A nanobody against a response regulator domain

The nanobody covered a mostly helical patch on its target, a response regulatory domain-containing protein. The surface mixed exposed aromatic and aliphatic side chains with polar ones such as glutamine and asparagine. All structures and binding outcomes here came from a predictive model, and none was measured in an experiment.

Target sequence: MNLYILEDSVLIQNRLIRLVEEVPGMHVLGVASDMGSAYQALLGNDADALILDIQLADGNGLQLLKNIKQSKPGIKVVVLTNHVTEDNRLHAMRAGADGFLDKSTDFSLLQDYLLRWQQPDSNHQIN

Starting nanobody: EVQLVESGGGVVQPGGSLRLSCVASRITVSSAVMAWYRQTPGNQRDWLATIFIDGWTVYADSVKGRFTVSRDNAKNTVYLQMNSLRPEDTALYYCRDERNDYWGQGTLVTVSS

Co-folded model of the target and the binder:
């Protein structure tokens, strides 16, 4: 299962790569620091999942979330952010996020999402 | 059948400006994800800019701040405003419906001193 990371901090990028690669069957296709580069990469590859931050140097990552779901509706998206507010959670979920996680506390929950998404028969899960 | 027809290409001096147009038929540009690409001889088409259904725009680094994508829904047309043109912007420019993979024929832009 192939994953792309949109995060402008190199320190956080490197931590995310290690966490994702610890999950069996996960592969990091690449990282981007801005929404244009992330979108360009997602046009050119078969990413199954995206980790994105809301607060990016070039704007609000929720804009990419909303619009990437229109272009690639099957992509799984986890928002991972330091800006955990009810408004941000609601906006992310309305835009089609498959998860919304706190960077400071929830990295183990990220791995739980990745494991769940790899289940061969994920279509039998009731939501 | 969907058609995308680009126009507005031509010869311009470095530092000049051009506006390209892409007139669509059998799709509605306000309900499509529309993009601009360019191609130099012997190379793949390079993505430049996309305008999404909600009007949000995203740009490649090479053109950010110089190029602007927009649309006129009444004319069913997408535009690319190109400012501060450089010789390396010389290319064949294409309009694309990104979700459905429809391409125009292209319009040639030449930036020469």
């Amino acid at each position: 299962m192939n994953l792309y990371i949109l995060e402008d901090s190199v320190l956080i990028q490197n931590r995310l790569i290690r966490l994702v690669e610890e999950v069996p069957g996960m592969h990091v296709l690449g990282v981007a620091s801005d929404m244009g580069s992330a979108y360009q990469a997602l046009l050119g590859n078969d990413a199954d999942a995206l980790i994105l931050d809301i607060q990016l140097a070039d704007g609000n990552g929720l804009q990419l979330l909303k619009n990437i779901k229109q272009s690639k509706p099957g992509i799984k998206v986890v928002v991972l952010t330091n800006h955990v507010t009810e408004d941000n959670r609601l906006h992310a979920m309305r835009a089609g996020a498959d998860g919304f996680l706190d960077k400071s506390t929830d990295f183990s929950l990220l791995q739980d999402y990745l494991l769940r998404w790899q289940q061969p028969d994920s279509n039998h899960q009731i939501n | 059948e969907v058609q995308l027809v680009e126009s507005g290409g031509g010869v311009v001096q470095p530092g000049g400006s051009l506006r390209l147009s892409c007139v669509a038929s059998r799709i509605t540009v306000s309900s499509a994800v529309m993009a601009w690409y360019r191609q130099t001889p012997g190379n793949q088409r390079d993505w430049l800019a996309t305008i999404f259904i909600d009007g949000w725009t995203v740009y490649a680094d090479s053109v950010k701040g110089r190029f602007t994508v927009s649309r006129d829904n009444a004319k069913n047309t997408v535009y690319l405003q190109m400012n501060s043109l450089r010789p390396e912007d010389t290319a064949l420019y294409y309009c694309r419906d990104e979700r459905n993979d429809y391409w125009g024929q292209g319009t040639l832009v030449t930036v020469s001193s």

Residues are numbered sequentially along each chain, not by an antibody scheme. One side of the target patch held Met35, Gly36, Tyr39, Gln40 and Leu43, and the other ran from Gln63 to Ser71. The binder met it through the framework residue Trp47, much of its second variable loop (CDR2), and Glu98 and Arg99 in CDR3. Each round made one or two replacements in the parent, the best design up to that point.

Round 1 tried Phe52Asn in CDR2, where the phenylalanine lay against the target's Tyr39 and Asn67. Computed binding went down sharply, and the model could no longer place the binder with confidence. A small polar amide probably could not substitute for a broad nonpolar ring.

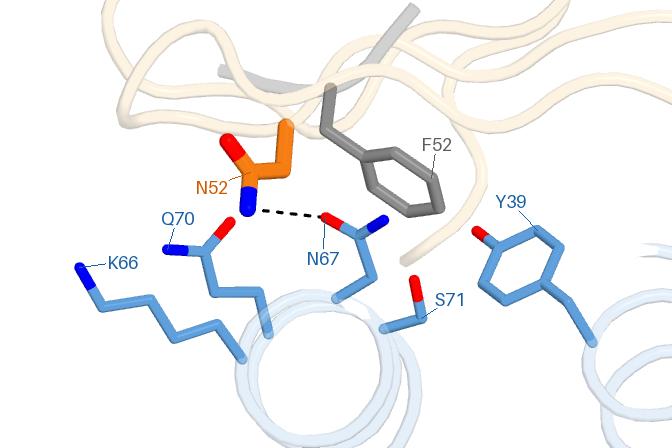
Phe52Asn near the target's Tyr39 and Asn67, with the old side chain gray, the new one orange and target residues blue. These views use one predicted model apiece and draw its polar contacts as dashes; the text counts only contacts that most of the models share.

Round 2 combined Trp56Phe + Glu98Ser. The tryptophan covered the target's Met35, Gln63, Leu64 and Asn67, while the glutamate hydrogen-bonded to its Tyr39. The predicted effect was strongly negative, with no reliable pose. Serine may have been too short to reach the tyrosine, or phenylalanine may have fitted poorly, but the two could not be separated.

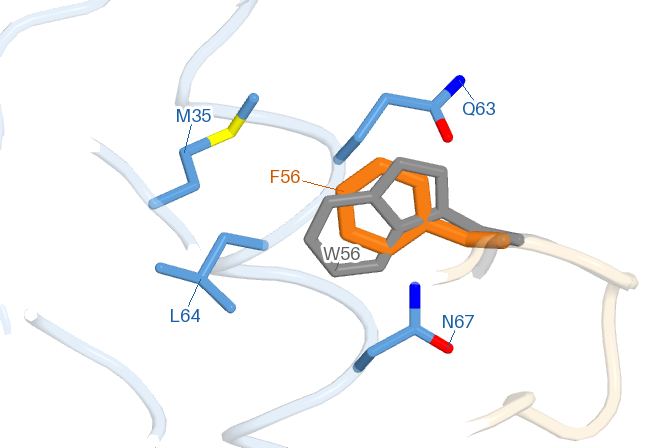
Trp56Phe with the target's Met35, Gln63, Leu64 and Asn67.

Round 3 brought Ser31Thr + Trp56Met. Ser31, in CDR1, had no consistent contact, and Trp56 still lay across the same four target residues. Predicted binding was stronger, and this variant became the parent. Met56 kept the contacts with Met35, Gln63 and Leu64 but left Asn67. The binder's Asp54 now hydrogen-bonded to that asparagine and gave up a salt bridge with the target's Lys66. A slimmer, flexible side chain may have made room for this exchange, although Thr31 could have contributed without touching the target.

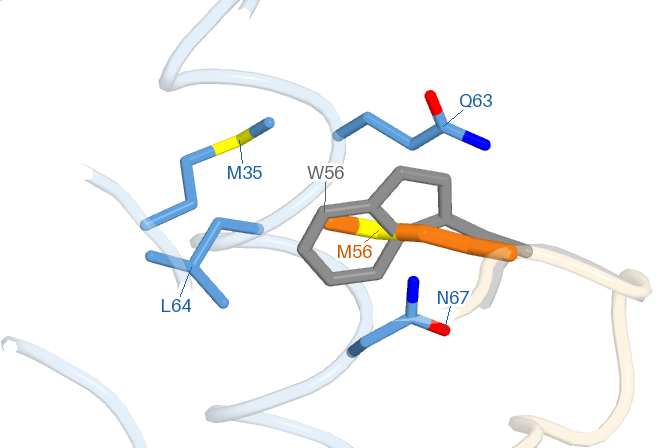
Trp56Met with the target's Met35, Gln63, Leu64 and Asn67.

In round 4, Asp54Arg replaced the aspartate that hydrogen-bonded to the target's Asn67. This was predicted to impair binding severely, and no dependable complex emerged. Arginine is much longer, cannot accept hydrogen bonds through its side chain, and would bring positive charge near the target's Lys66, any of which could have mattered.

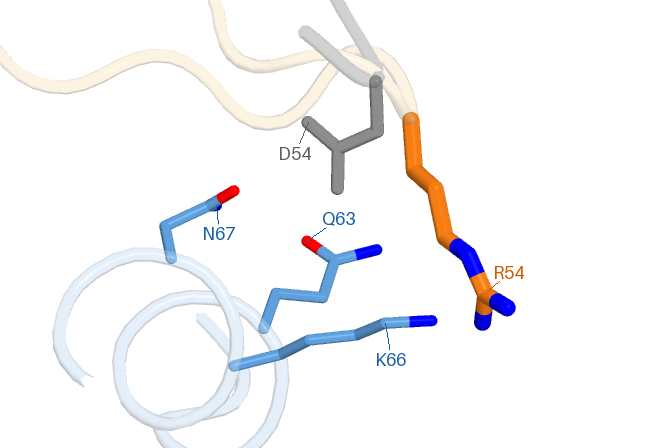
Asp54Arg with the target's Gln63, Lys66 and Asn67.

Round 5 moved to CDR3 with Arg99Leu, where the arginine rested on the target's Ser71. Computed binding stayed about level, so the parent was kept. Leucine touched the same serine, while the binder's Glu98 lost its packing against Tyr39. The positive charge at position 99 appeared dispensable.

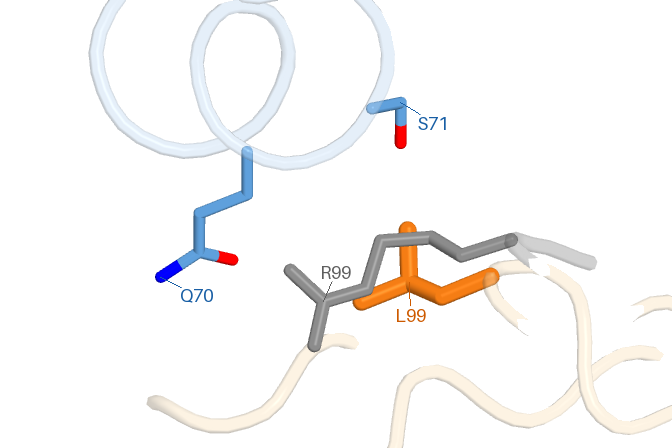
Arg99Leu with the target's Gln70 and Ser71.

Round 6 paired Thr50Asn + Val58His, at two positions that both leaned on the target's Tyr39. The pair was expected to hurt a great deal, and the binder's placement became uncertain. Two compact, branched side chains had given way to more polar ones, perhaps spoiling the fit around the tyrosine, though neither could be blamed individually.

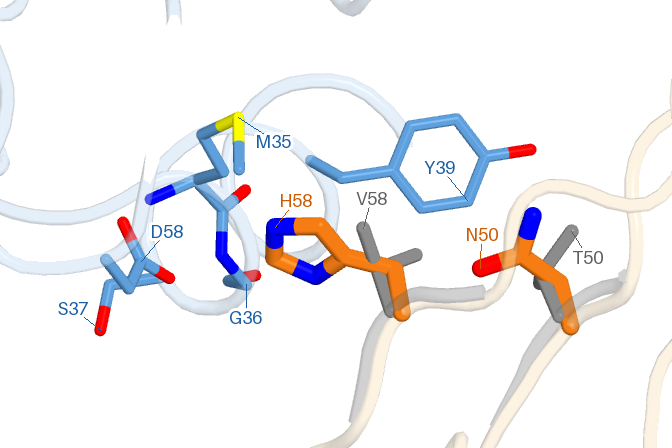
Thr50Asn + Val58His laid on the parent's pose, near the target's Met35, Gly36 and Tyr39.

Round 7 tested Phe52Tyr, adding a hydroxyl to the ring that met the target's Tyr39 and Asn67. Predicted binding was much weaker, and the model settled on no trustworthy arrangement. The site may have offered neither space nor a hydrogen-bond partner for the extra oxygen.

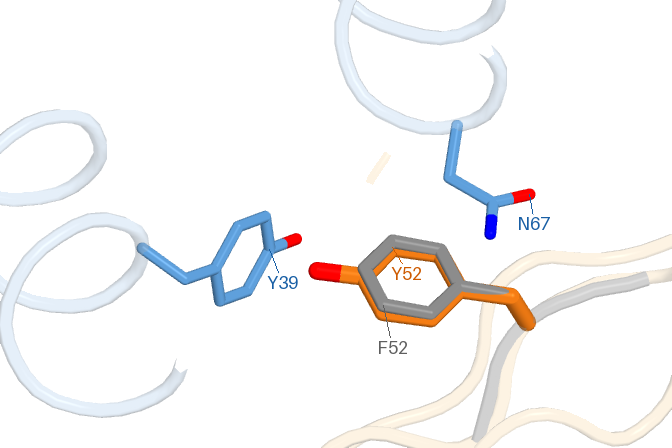
Phe52Tyr laid on the parent's pose, with the target's Tyr39 and Asn67.

Round 8 made Asp54Asn, again at the residue bonded to the target's Asn67. Computed binding fell steeply, leaving no credible pose. Asparagine is nearly the same size as aspartate, which suggested that the negative charge, or having two acceptor oxygens, mattered here.

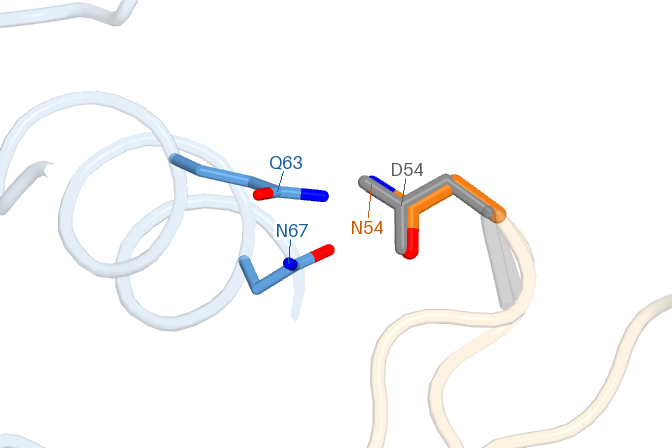
Asp54Asn laid on the parent's pose, with the target's Gln63 and Asn67.

In round 9, Phe52Trp enlarged the ring lying against the target's Tyr39 and Asn67. The predicted effect was heavily negative, and the docking was unreliable. Together with the asparagine and tyrosine variants, this pointed to a closely fitted nonpolar site where being aromatic was not enough.

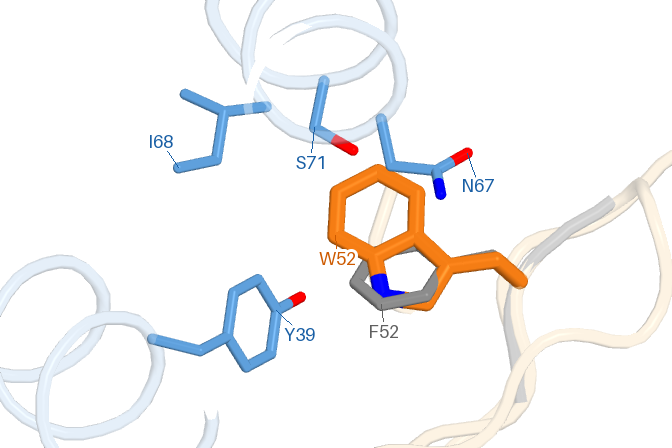
Phe52Trp laid on the parent's pose, with the target's Tyr39, Asn67, Ile68 and Ser71.

Round 10 tried Val58Leu, where the valine touched only the target's Tyr39. The replacement was predicted to improve binding and was carried forward. Leucine kept that contact and also reached Met35 and Gly36, while the binder's Asp54 gained packing against Gln63. Glycine has no side chain and leaves a shallow hollow on a helix, which the longer leucine probably covered better.

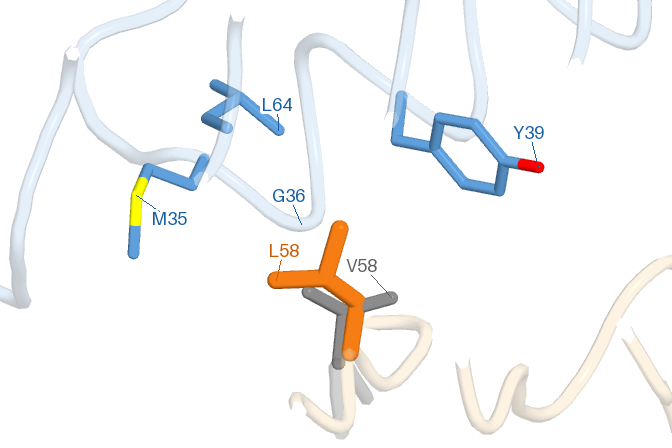
Val58Leu with the target's Met35, Gly36, Tyr39 and Leu64.

Round 11 joined Ile53Leu + Asp54Leu. The isoleucine just grazed the target's Gln70, whereas the aspartate now hydrogen-bonded to both Gln63 and Asn67. Predicted binding was far weaker, with no convincing placement. Leucine's side chain cannot make those bonds, so position 54 was the likelier cause, although the pairing left this unproven.

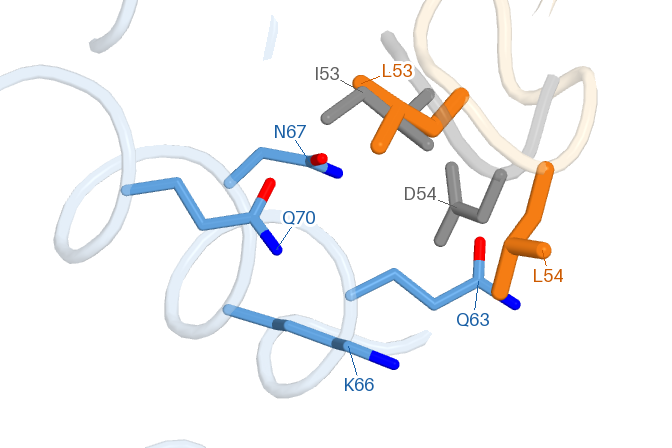
Ile53Leu + Asp54Leu with the target's Gln63, Lys66, Asn67 and Gln70.

Round 12 repeated Asp54Asn in the parent carrying Leu58, where the aspartate bonded to the target's Gln63 and Asn67. Computed binding went down, though less drastically than in round 8. Asn54 held on to Asn67 but lost Gln63, consistent with an amide only partly replacing a carboxylate. The added packing from Leu58 may have kept the complex in place this time.

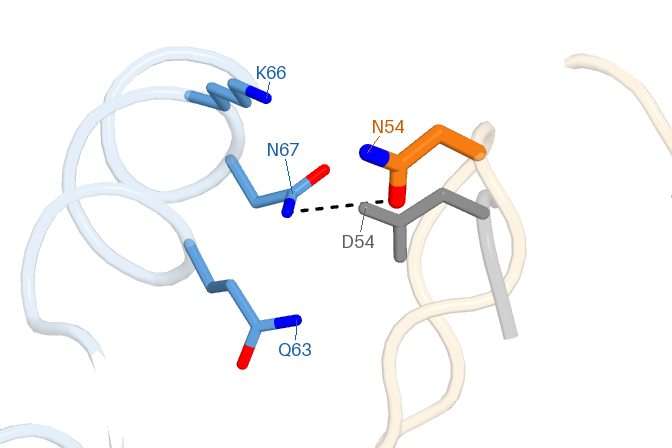
Asp54Asn with the target's Gln63, Lys66 and Asn67.

Round 13 revisited Asp54Arg, replacing the same link to the target's Gln63 and Asn67. It was expected to hurt badly, and the pose was again unresolved. Even with Leu58 present, a long positive side chain seemed incompatible with this polar site.

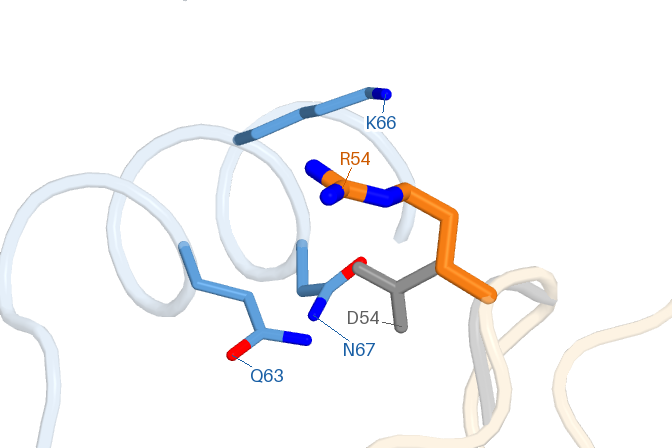
Asp54Arg laid on the parent's pose, with the target's Gln63, Lys66 and Asn67.

Round 14 combined Asp54Glu + Leu58Ile. The aspartate bonded to the target's Gln63 and Asn67, and the leucine covered its Met35, Gly36 and Tyr39. The predicted effect was large and negative. Ile58 touched the same residues as leucine, but Glu54 bonded to Gln70 in place of its former partners. The binder's Val33 and Ile53 also packed against Gln70, and the Ile53 backbone hydrogen-bonded to it. The longer acid may have shifted the loop, with the new contacts failing to compensate, but isoleucine's different branching could also have been responsible.

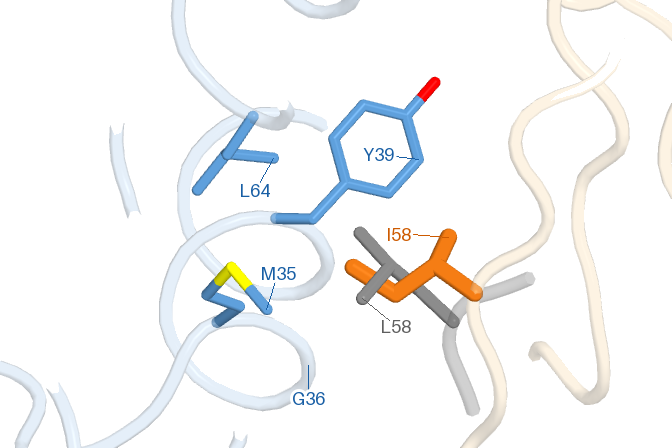
Leu58Ile with the target's Met35, Gly36, Tyr39 and Leu64.

Round 15 tested Ile53Tyr, at the residue that only brushed the target's Gln70. Predicted binding was weaker. The tyrosine packed on Gln70 and hydrogen-bonded to it, while the neighboring Asp54 lost its packing against the target's Gln63. A bond to an exposed glutamine competes with water and may have been worth less than the disturbance caused by a bulky ring.

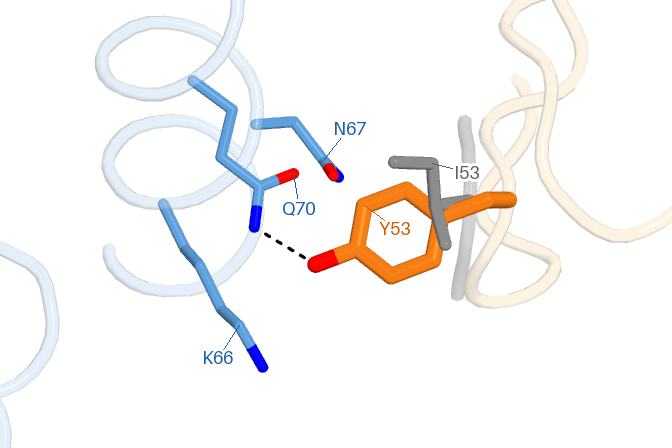
Ile53Tyr with the target's Lys66, Asn67 and Gln70.

Round 16 made Phe52Thr + Leu58Phe. Phe52 lay on the target's Tyr39 and Asn67, and Leu58 on its Met35, Gly36 and Tyr39. Computed binding dropped a long way, and the model found no secure position for the binder. Earlier rounds made the loss of Phe52 a plausible explanation by itself, so little could be learned about phenylalanine at position 58.

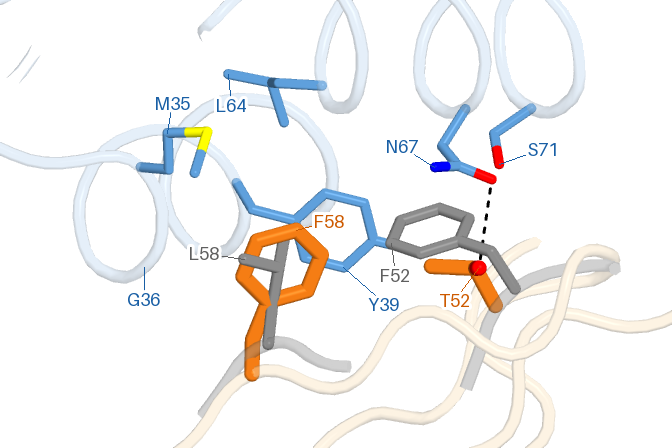
Phe52Thr + Leu58Phe near the target's Met35, Gly36, Tyr39 and Asn67.

In round 17, Leu58Ser replaced the side chain spanning the target's Met35, Gly36 and Tyr39. This was predicted to impair binding greatly, and it yielded no reliable complex. Small, polar serine presumably left that surface uncovered, which agreed with the advantage of leucine over valine.

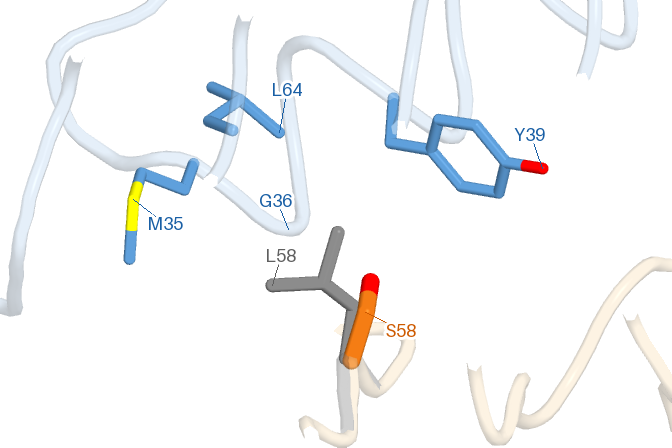
Leu58Ser laid on the parent's pose, with the target's Met35, Gly36, Tyr39 and Leu64.

Round 18 tried Arg99Glu, where the arginine made only light contact with the target's Gln70 and Ser71. The predicted effect was negative. Glu99 hydrogen-bonded to Ser71, but the binder's Asp54 stopped packing on Gln63 and its Glu98 stopped packing on Tyr39. Since neutral leucine had been tolerated, the trouble may have been a second negative charge beside Glu98 rather than loss of the positive one.

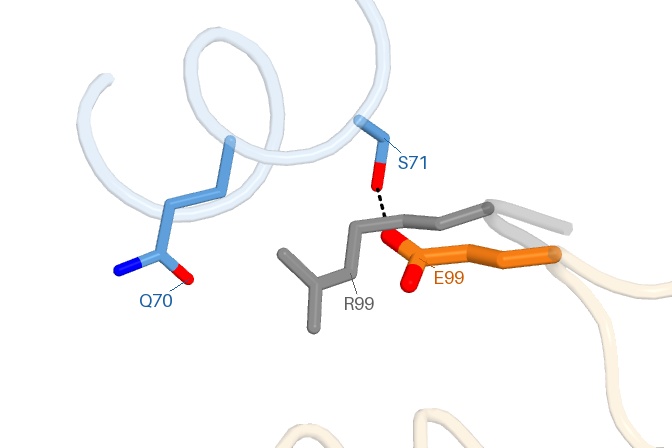
Arg99Glu with the target's Gln70 and Ser71.

Round 19 made Val33Ile in CDR1, where the valine scarcely reached the target's Tyr39 and Ser71. Computed binding went up, and the replacement was kept. Isoleucine packed against Gln70 and Ser71. Its extra carbon probably closed a small gap while preserving valine's branching next to the backbone.

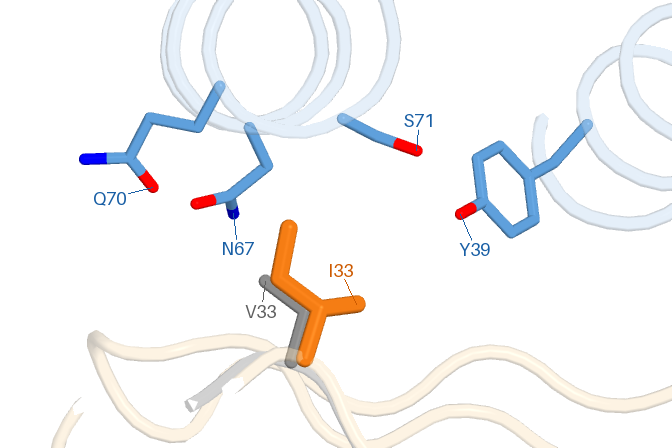
Val33Ile with the target's Tyr39, Asn67, Gln70 and Ser71.

That variant was the best overall, carrying Ser31Thr + Val33Ile + Trp56Met + Val58Leu. Its predicted binding was much stronger than that of the starting nanobody, and its interface was modelled with confidence.

Final nanobody: EVQLVESGGGVVQPGGSLRLSCVASRITVSTAIMAWYRQTPGNQRDWLATIFIDGMTLYADSVKGRFTVSRDNAKNTVYLQMNSLRPEDTALYYCRDERNDYWGQGTLVTVSS

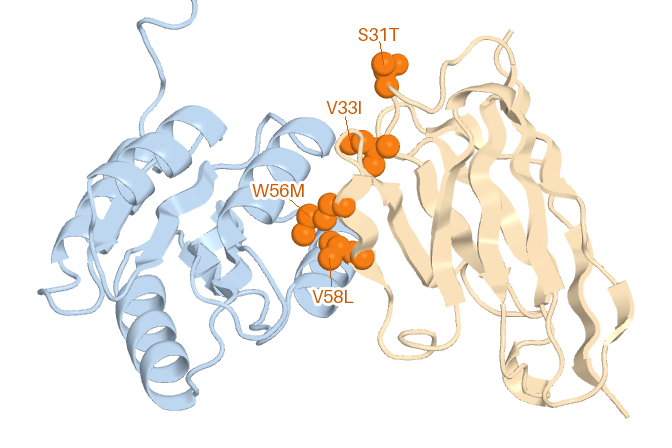
The final complex, with the target pale blue, the binder pale orange and side chains that differ from the start as orange spheres.

The predictions favored a binder that surrounded the target's Tyr39 with closely fitting side chains. Binder residues Trp47, Thr50, Phe52 and Leu58 all packed against it, and Glu98 added a hydrogen bond. Position 52 preferred phenylalanine to every alternative tried, and position 58 preferred leucine, long enough to reach the target's Met35. Flexible Met56 suited the target's Met35, Gln63 and Leu64, though it arrived together with Thr31, and Ile33 supplied nonpolar packing against its Gln70 and Ser71. The target's Gln63 and Asn67 called for a short, negatively charged acceptor, the binder's Asp54.

Some preferences remained open. Trp47 was never replaced, Thr50 and Glu98 changed only in pairs, and the binder's Asp61 stayed close to the like-charged Asp34 of the target without being tested. Position 99 accepted either arginine or leucine. The predictions argued against resizing or adding polarity to Phe52, neutralizing or reversing the charge of Asp54, a small polar residue at 58, tyrosine at 53 and glutamate at 99. They favored modest gains in nonpolar fit over new hydrogen bonds to the target's Gln70 and Ser71.